Mutating a minibinder against a Vibrionaceae lipoprotein

A tyrosine sits in a loop of the target, offering a binder both an aromatic ring to lean on and a hydroxyl for hydrogen bonding. The target was a Vibrionaceae protein containing an ABC-type transport auxiliary lipoprotein component domain, and the binder had 81 residues. All structures and binding effects described here were computed, not measured.

Target sequence: MKKHLLFMVAAAAFLAGCSSQPDAVNSYLLPTGVQSTTSQIGSNQPLLVIRPVEMAEHLAGTGLVYQVSDTEVVQAQQNLWAESIGKQLTRRINQDLRSKQSQFWTTELTPALSTYNSPRLQVKIDEFNGHYSGMAKISGEWMLVKSDGDLNGVYPFQFQVPLQEEGYDAQVKALSEGINRLTTQIAQRLNVVPTSL

Starting binder: MEERTAEVRYRDDGVSFHLFARRAEGRTRVTLASPEHPDLVGPVMVDGRLTPHGERALRELFADPAAARRALEALVRRAEA

Folding the sequences together gives this model.
Amino acid sequence: MKKHLLFMVAAAAFLAGCSSQPDAVNSYLLPTGVQSTTSQIGSNQPLLVIRPVEMAEHLAGTGLVYQVSDTEVVQAQQNLWAESIGKQLTRRINQDLRSKQSQFWTTELTPALSTYNSPRLQVKIDEFNGHYSGMAKISGEWMLVKSDGDLNGVYPFQFQVPLQEEGYDAQVKALSEGINRLTTQIAQRLNVVPTSL
Amino acid sequence: MEERTAEVRYRDDGVSFHLFARRAEGRTRVTLASPEHPDLVGPVMVDGRLTPHGERALRELFADPAAARRALEALVRRAEA
């Protein structure tokens, strides 16, 4: 079968998609990294508030993102995050840190916590996408803000995880592994900072 | 030690194809990508062996599979040079 014929048939099917037939939409969740045994705040664990993850604007939409050249990304139209990726990441980071370190009891920011004078973790994501080099790219920076508002530190990160198969499922799995590496890095740093942030 | 890359891009009947070979950590991977078909993004060759995706691509996407296979192998050699 000639690829021109294959693509022309597929393109004709999509051009005939000016018809009324809906295209299939796939929705994705970031896998949980759950190994959490958490039940309650321990008597010797100070609180660390996980602020909502900040996503770069091109990543904040509903479509999974692939970088297809040095200057071009594609935001998928038929392969979507089932829930805001920022919310999913905030939850995953909180879950991972509860299982990976014991210096702090981590919790997601809620209105009930807005008046607490607690240290905070902020993560900014600059890359969270598949890439034409065959990698998923996960990059950005995270920072610790002390309870008094002063900055404890800012830590850049850049991870590349090979895509194991074609398609968006493989992308989501590789992105999840990148977050696993990020939360391991954060947990290691939390183990060496003073608990009196 | 050092990451090396080689790539070939071509356009066929309005569709863009990108083959990207990356040598890192003693392994060479070739990835197929297309901006018009992001679902095709994935490894087609790893350490000189076709992946299942690569086998399908040779059967279904290229007019001359033998020539395409030789092009993949040449791309690997460029990345390893």
């Amino acid at each position: 079968m000639k690829k021109h014929l294959l693509f022309m048939v597929a393109a004709a099917a999509f051009l005939a998609g000016c018809s009324s037939q809906p295209d299939a939409v796939n929705s994705y969740l970031l896998p949980t990294g759950v190994q959490s045994t958490t039940s309650q705040i321990g008597s010797n664990q100070p609180l660390l508030v996980i602020r909502p993850v900040e996503m770069a604007e091109h990543l904040a939409g509903t479509g999974l993102v692939y970088q297809v050249s040095d200057t071009e990304v594609v935001q998928a139209q038929q392969n979507l995050w089932a829930e805001s990726i920022g919310k999913q990441l905030t939850r995953r980071i909180n879950q991972d840190l509860r299982s990976k370190q014991s210096q702090f009891w981590t919790t997601e920011l809620t209105p009930a916590l807005s008046t607490y004078n607690s240290p905070r973790l902020q993560v900014k994501i600059d890359e969270f996408n598949g890439h034409y080099s065959g990698m998923a790219k996960i990059s950005g920076e995270w920072m610790l803000v002390k309870s008094d508002g002063d900055l404890n530190g800012v830590y850049p990160f850049q991870f590349q995880v090979p895509l194991q198969e074609e398609g968006y499922d493989a992308q989501v799995k590789a992105l999840s592994e990148g977050i696993n590496r990020l939360t391991t890095q954060i947990a290691q740093r939390l183990n060496v900072v003073p608990t009196s942030l | 030690m050092e990451e090396r890359t080689a790539e070939v891009r071509y356009r066929d009947d309005g569709v863009s194809f990108h083959l990207f070979a990356r040598r890192a950590e003693g392994r060479t991977r070739v990835t197929l990508a297309s901006p018009e078909h992001p679902d095709l993004v994935g490894p087609v060759m790893v350490d000189g062996r076709l992946t299942p995706h690569g086998e399908r691509a040779l059967r279904e996407l290229f007019a001359d599979p033998a020539a395409a296979r030789r092009a993949l192998e040449a791309l690997v050699r460029r990345a390893e040079a």

That tyrosine, target Y132, lay against the binder's sheet at H18, F20 and A33. Binder loop residues P35, P38 and V41 met target V68, V74 and Y66, respectively, and the binder's first helix reached target E166.

The first mutant was H18Y/A63D. Binder H18, on the second strand, rested on target Y132, while A63, in a loop, had no lasting contact. Following H18Y/A63D, the complex showed impaired predicted binding. The binder could not be placed reliably. A tyrosine may have crowded the sheet face, but the two mutations could not be separated.

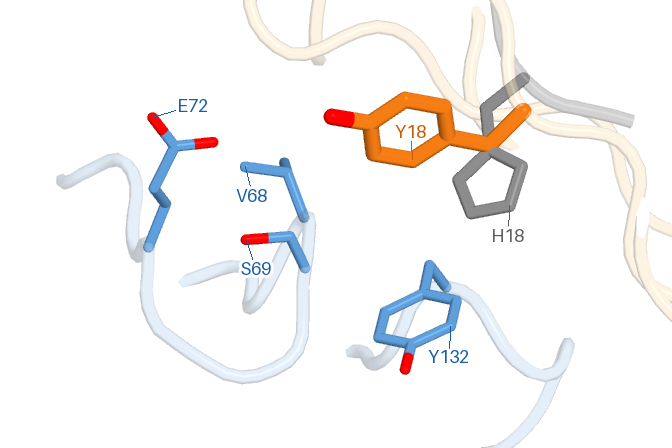
Binder H18Y near target V68, S69, E72 and Y132, with the old side chain gray, the new one orange and target residues blue. Throughout, dashed lines are the polar contacts of just the one model drawn; the text goes by what most predictions agree on, which may be fewer bonds.

Y10F removed a hydroxyl from the binder's first strand, at a residue without persistent target contact. The modeled complex suggested that Y10F did not appreciably change binding. The phenylalanine stayed off the target too, so the hydroxyl was probably contributing little. The starting design remained the running best.

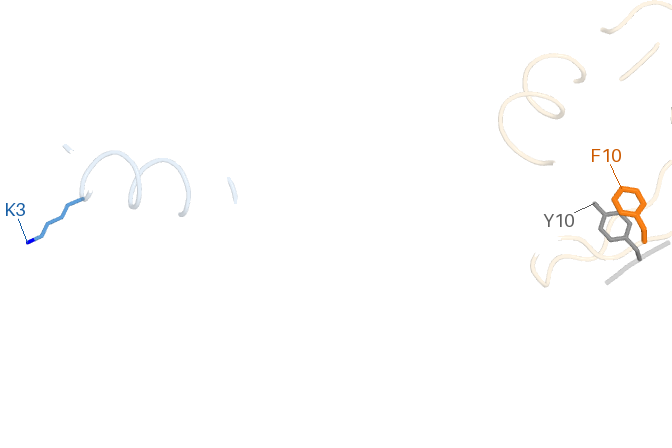
Binder Y10F with target K3.

P52A replaced a proline in the binder's first helix that likewise held no steady contact. Versus the running best, this mutant was predicted to be about an equally good binder. The alanine found no partner either, and the mutation was set aside.

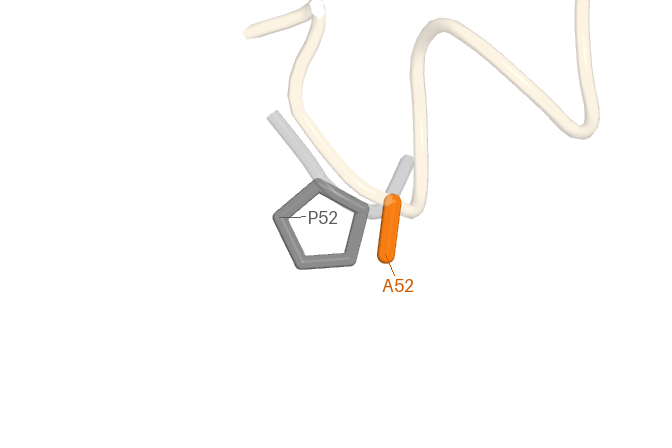
Binder P52A, with no target residue close enough to draw.

P38W/V41Y put two aromatics into a binder loop. P38 had leaned on target V74, and V41 on target Y66, with a main-chain hydrogen bond to G167. Grafting the pair onto the running best loosened its predicted grip. No dependable pose emerged, perhaps because the loop lay too close to the target to accommodate such large rings.

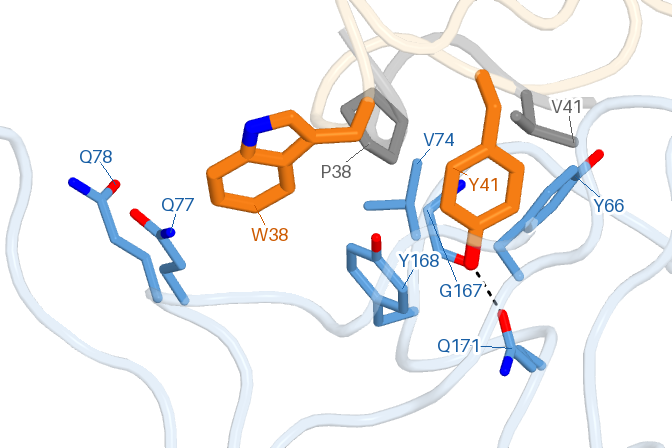
Binder P38W/V41Y amid target Y66, V74, G167 and Y168.

In E7R/L61V, the binder's first-strand E7 had only grazed target Y132, and helical L61 had grazed target K3. The computed effect on binding was favorable, and this mutant became the running best. R7 formed a salt bridge with target D70 and both lay against and hydrogen-bonded to Y132, while V61 made no lasting contact. The binder also shifted. Its T31 and P38 gained hydrogen bonds to the target's Y132 backbone and Y168, respectively, and its R29 lost one to the L163 backbone. The new charge pair looked helpful, but either mutation could have driven the gain.

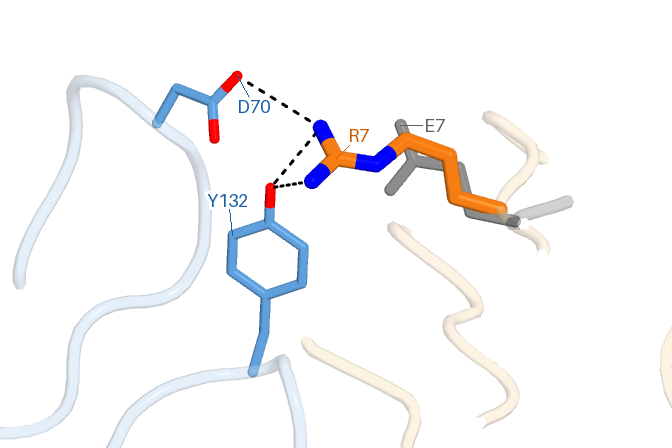
Binder E7R beside target D70 and Y132.

P52A/H53L came next. In the shifted pose, both of these binder helix residues rested on target E166, and H53 also bonded to it through the backbone. The mutant was predicted to outperform the running best, and both mutations were carried forward. L53 preserved the histidine's contacts, while A52 only brushed E166. Elsewhere, binder H18, A33 and D39 settled onto target V68, Y66 and A76, respectively, suggesting a reseating of the interface. P52A alone had been neutral, but in a different pose, so the credit could not safely go to leucine.

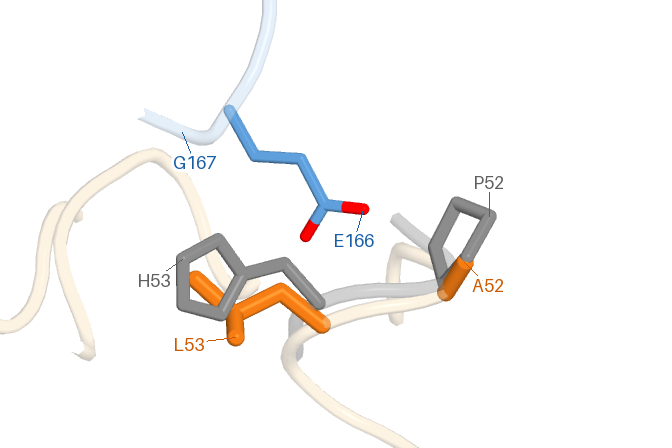
Binder P52A/H53L next to target E166 and G167.

L53N then swapped that leucine, with its packing and backbone bond to target E166, for a polar side chain. Following L53N, the complex showed essentially unchanged predicted binding. Asparagine kept both interactions, while a few contacts elsewhere were traded. A backbone bond is available to either residue, which may explain the tolerance. Leucine stayed.

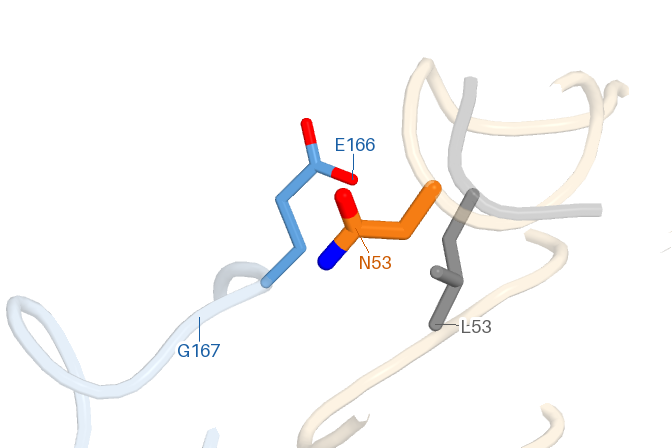
Binder L53N next to target E166 and G167.

F20M/A33V altered the binder's sheet, where F20 covered target Y132 and S133, and A33 touched target Y66 and V68. The models suggested that the pair loosened binding relative to the running best. Both new residues kept the same partners, but binder T31 lost its bond to the target Y132 backbone, and binder P35 left target V68. The branched valine may have propped the sheet away, or flexible methionine may have been a poor substitute for a flat ring.

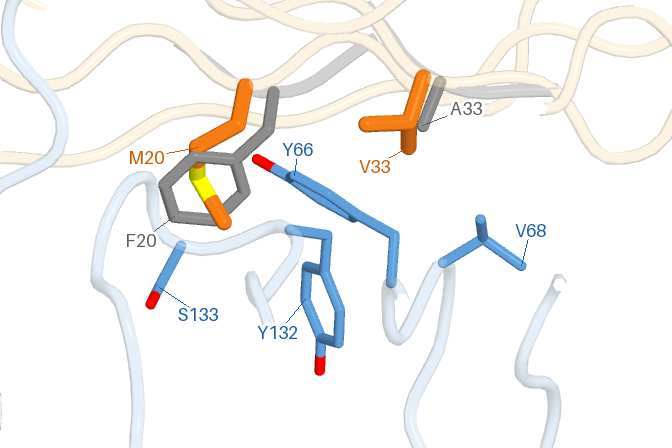
Binder F20M/A33V against target Y66, V68, Y132 and S133.

R9Y/A33Y replaced binder R9, a first-strand residue salt-bridged to target E72, along with the alanine against target Y66 and V68. Versus the running best, this mutant was expected to be much the weaker binder. It had no convincing placement. Both substitutions tried at 33 added bulk and fared poorly, consistent with a tight space, although neither came alone and this mutant also gave up a charge pair.

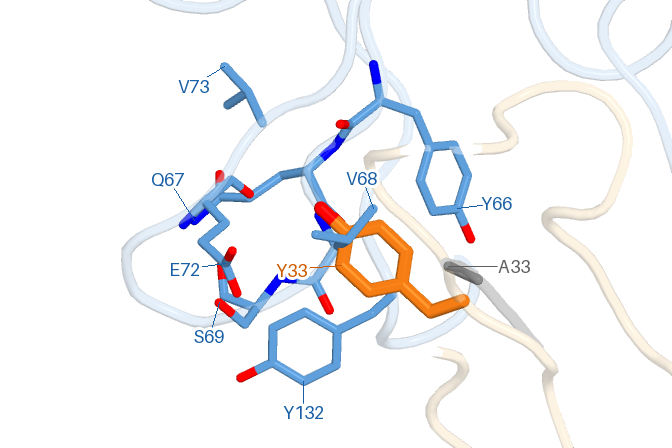
Binder A33Y laid onto the earlier pose, near target Y66, V68 and Y132.

R7E restored the binder's original glutamate, removing an arginine that at this stage lay on and hydrogen-bonded to target Y132 but no longer paired steadily with D70. Grafting R7E onto the running best greatly improved its predicted grip, and the mutation was kept. E7 only skimmed Y132. Binder A33 regained that ring, T31 regained target G134, and H18 bonded to the target V68 backbone, although binder V41 let go of target G167. Withdrawing the arginine may have let the sheet seat better around Y132. The reversal also cast doubt on arginine as the source of the earlier gain.

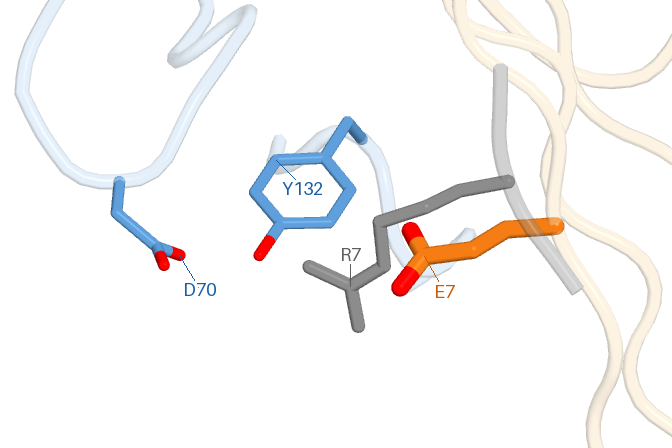
Binder R7E beside target D70 and Y132.

P38I/D39G returned to the binder loop. P38 touched target V74 and bonded through its backbone to Y168. D39 nestled against target A76, Q77 and Q78, hydrogen-bonding to the backbone from Q77 through N79 and to the N79 side chain. The predicted effect was strongly unfavorable. The complex lost any well-defined arrangement. A carboxylate suits a run of backbone amides, and glycine cannot replace it, though losing the proline's stiffness may also have mattered.

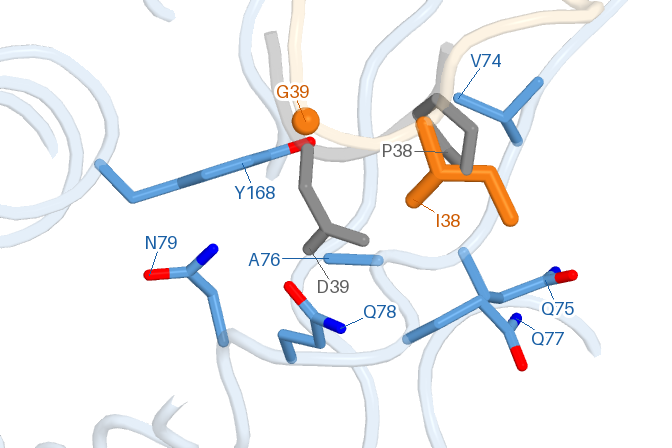
Binder P38I/D39G laid onto the earlier pose, near target V74, A76, Q77, Q78, N79 and Y168.

R22D changed a second-strand binder residue that lay along target M135. In the calculations, this mutant fell far short of the running best. No reliable pose was found. Arginine's long aliphatic stem can cover a methionine, whereas aspartate is short, charged near the backbone and poorly suited to strands. Any of these differences could have contributed.

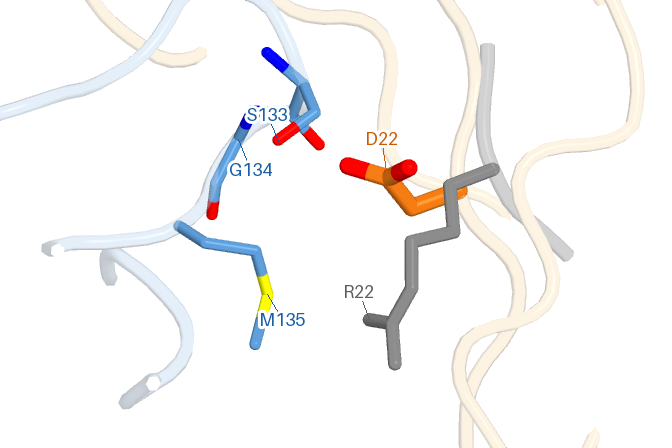
Binder R22D laid onto the earlier pose, near target S133, G134 and M135.

E7H revisited the binder glutamate at the fringe of target Y132. Following E7H, the complex showed severely impaired predicted binding. Histidine settled on Y132, while binder H18 and A33 lost that ring and T31 lost target G134. Binder V41 recovered its hold on target G167, much as with arginine at 7. Direct packing from this position seemed to come at the expense of better sheet contacts.

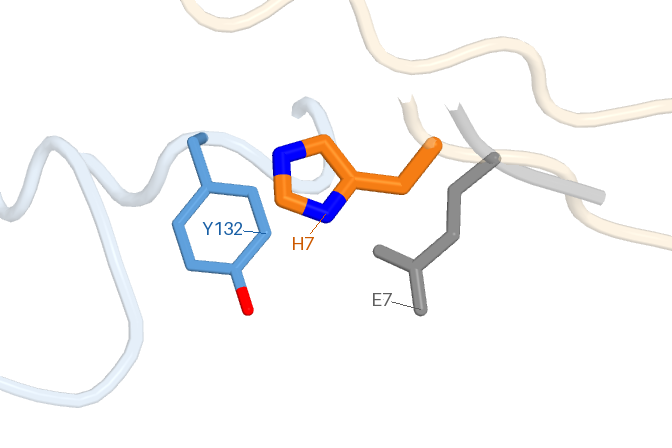
Binder E7H beside target Y132.

H18Y/D39R replaced the binder histidine that bridged target Y132 and the V68 backbone, together with the aspartate bonded to target Q77 through N79. The modeling suggested that this pair greatly loosened binding. The binder's position became uncertain. Arginine donates hydrogen bonds where aspartate had probably accepted them, a likely mismatch, though the tyrosine may have shared the blame.

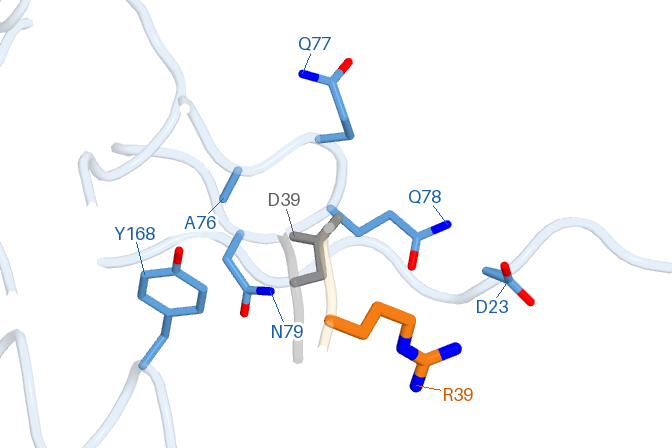
Binder D39R laid onto the earlier pose, near target A76, Q77, Q78 and N79.

E7D/P35T shortened the binder glutamate that skirted target Y132 and replaced a loop proline resting on target V68 and E72. Versus the running best, this mutant was predicted to be the weaker binder. D7 had no steady partner, and T35 kept E72 but exchanged V68 for V74. Binder R9 gained a salt bridge to target E72, yet the A33 and T31 contacts with target Y132 and G134 disappeared. Since D7 was not packing on Y132, competition for the ring could not explain this loss, and a change in loop shape may have contributed.

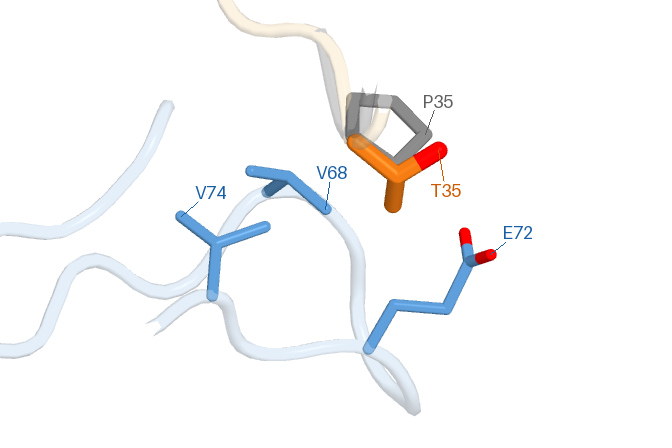
Binder P35T near target V68, E72 and V74.

H18Y/P35S altered two binder residues that met target V68, with H18 also on Y132 and P35 on E72. Grafting them onto the running best sharply loosened its predicted grip. Y18 moved to target S69, giving up both histidine contacts, and S35 hydrogen-bonded to E72 but left V68. Binder A33 again lost target Y132. Tyrosine may be too long to bridge V68 and Y132. Every mutant carrying H18Y fared poorly, though it was never tested alone.

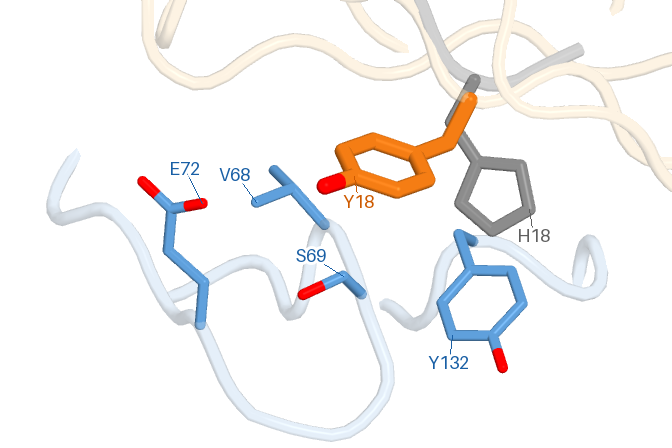
Binder H18Y near target V68, S69, E72 and Y132.

The overall best was the design produced by R7E. It carried P52A/H53L/L61V relative to the start, had a confidently modeled interface, and was predicted to bind far better.

Final binder: MEERTAEVRYRDDGVSFHLFARRAEGRTRVTLASPEHPDLVGPVMVDGRLTALGERALREVFADPAAARRALEALVRRAEA

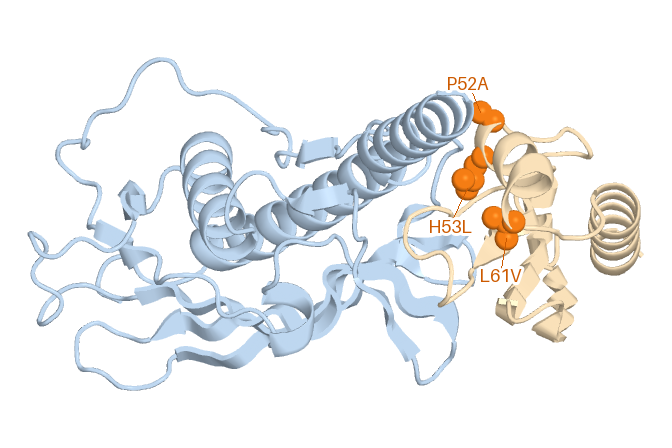
The final complex, with the target pale blue, the binder pale orange and side chains that differ from the start as orange spheres.

For this target, the predictions favor a binder sheet seated closely around target Y132, with histidine at binder position 18, phenylalanine at 20, threonine at 31 and a small residue at 33. They favor a long side chain such as arginine at 22 over target M135, prolines at 35 and 38 against target V68 and V74, aspartate at 39 facing the target's Q77 to N79 backbone, and compact valine at 41 against target Y66 and Y168. Several of these preferences rest on paired mutations. Binder position 53 accepted leucine or asparagine, and position 7 did best as glutamate once the helix mutations were in place. The models argue against added bulk at 18, 33, 38 and 41, aspartate at 22, removing the carboxylate at 39, and new contacts with target Y132 that displace those the sheet already makes.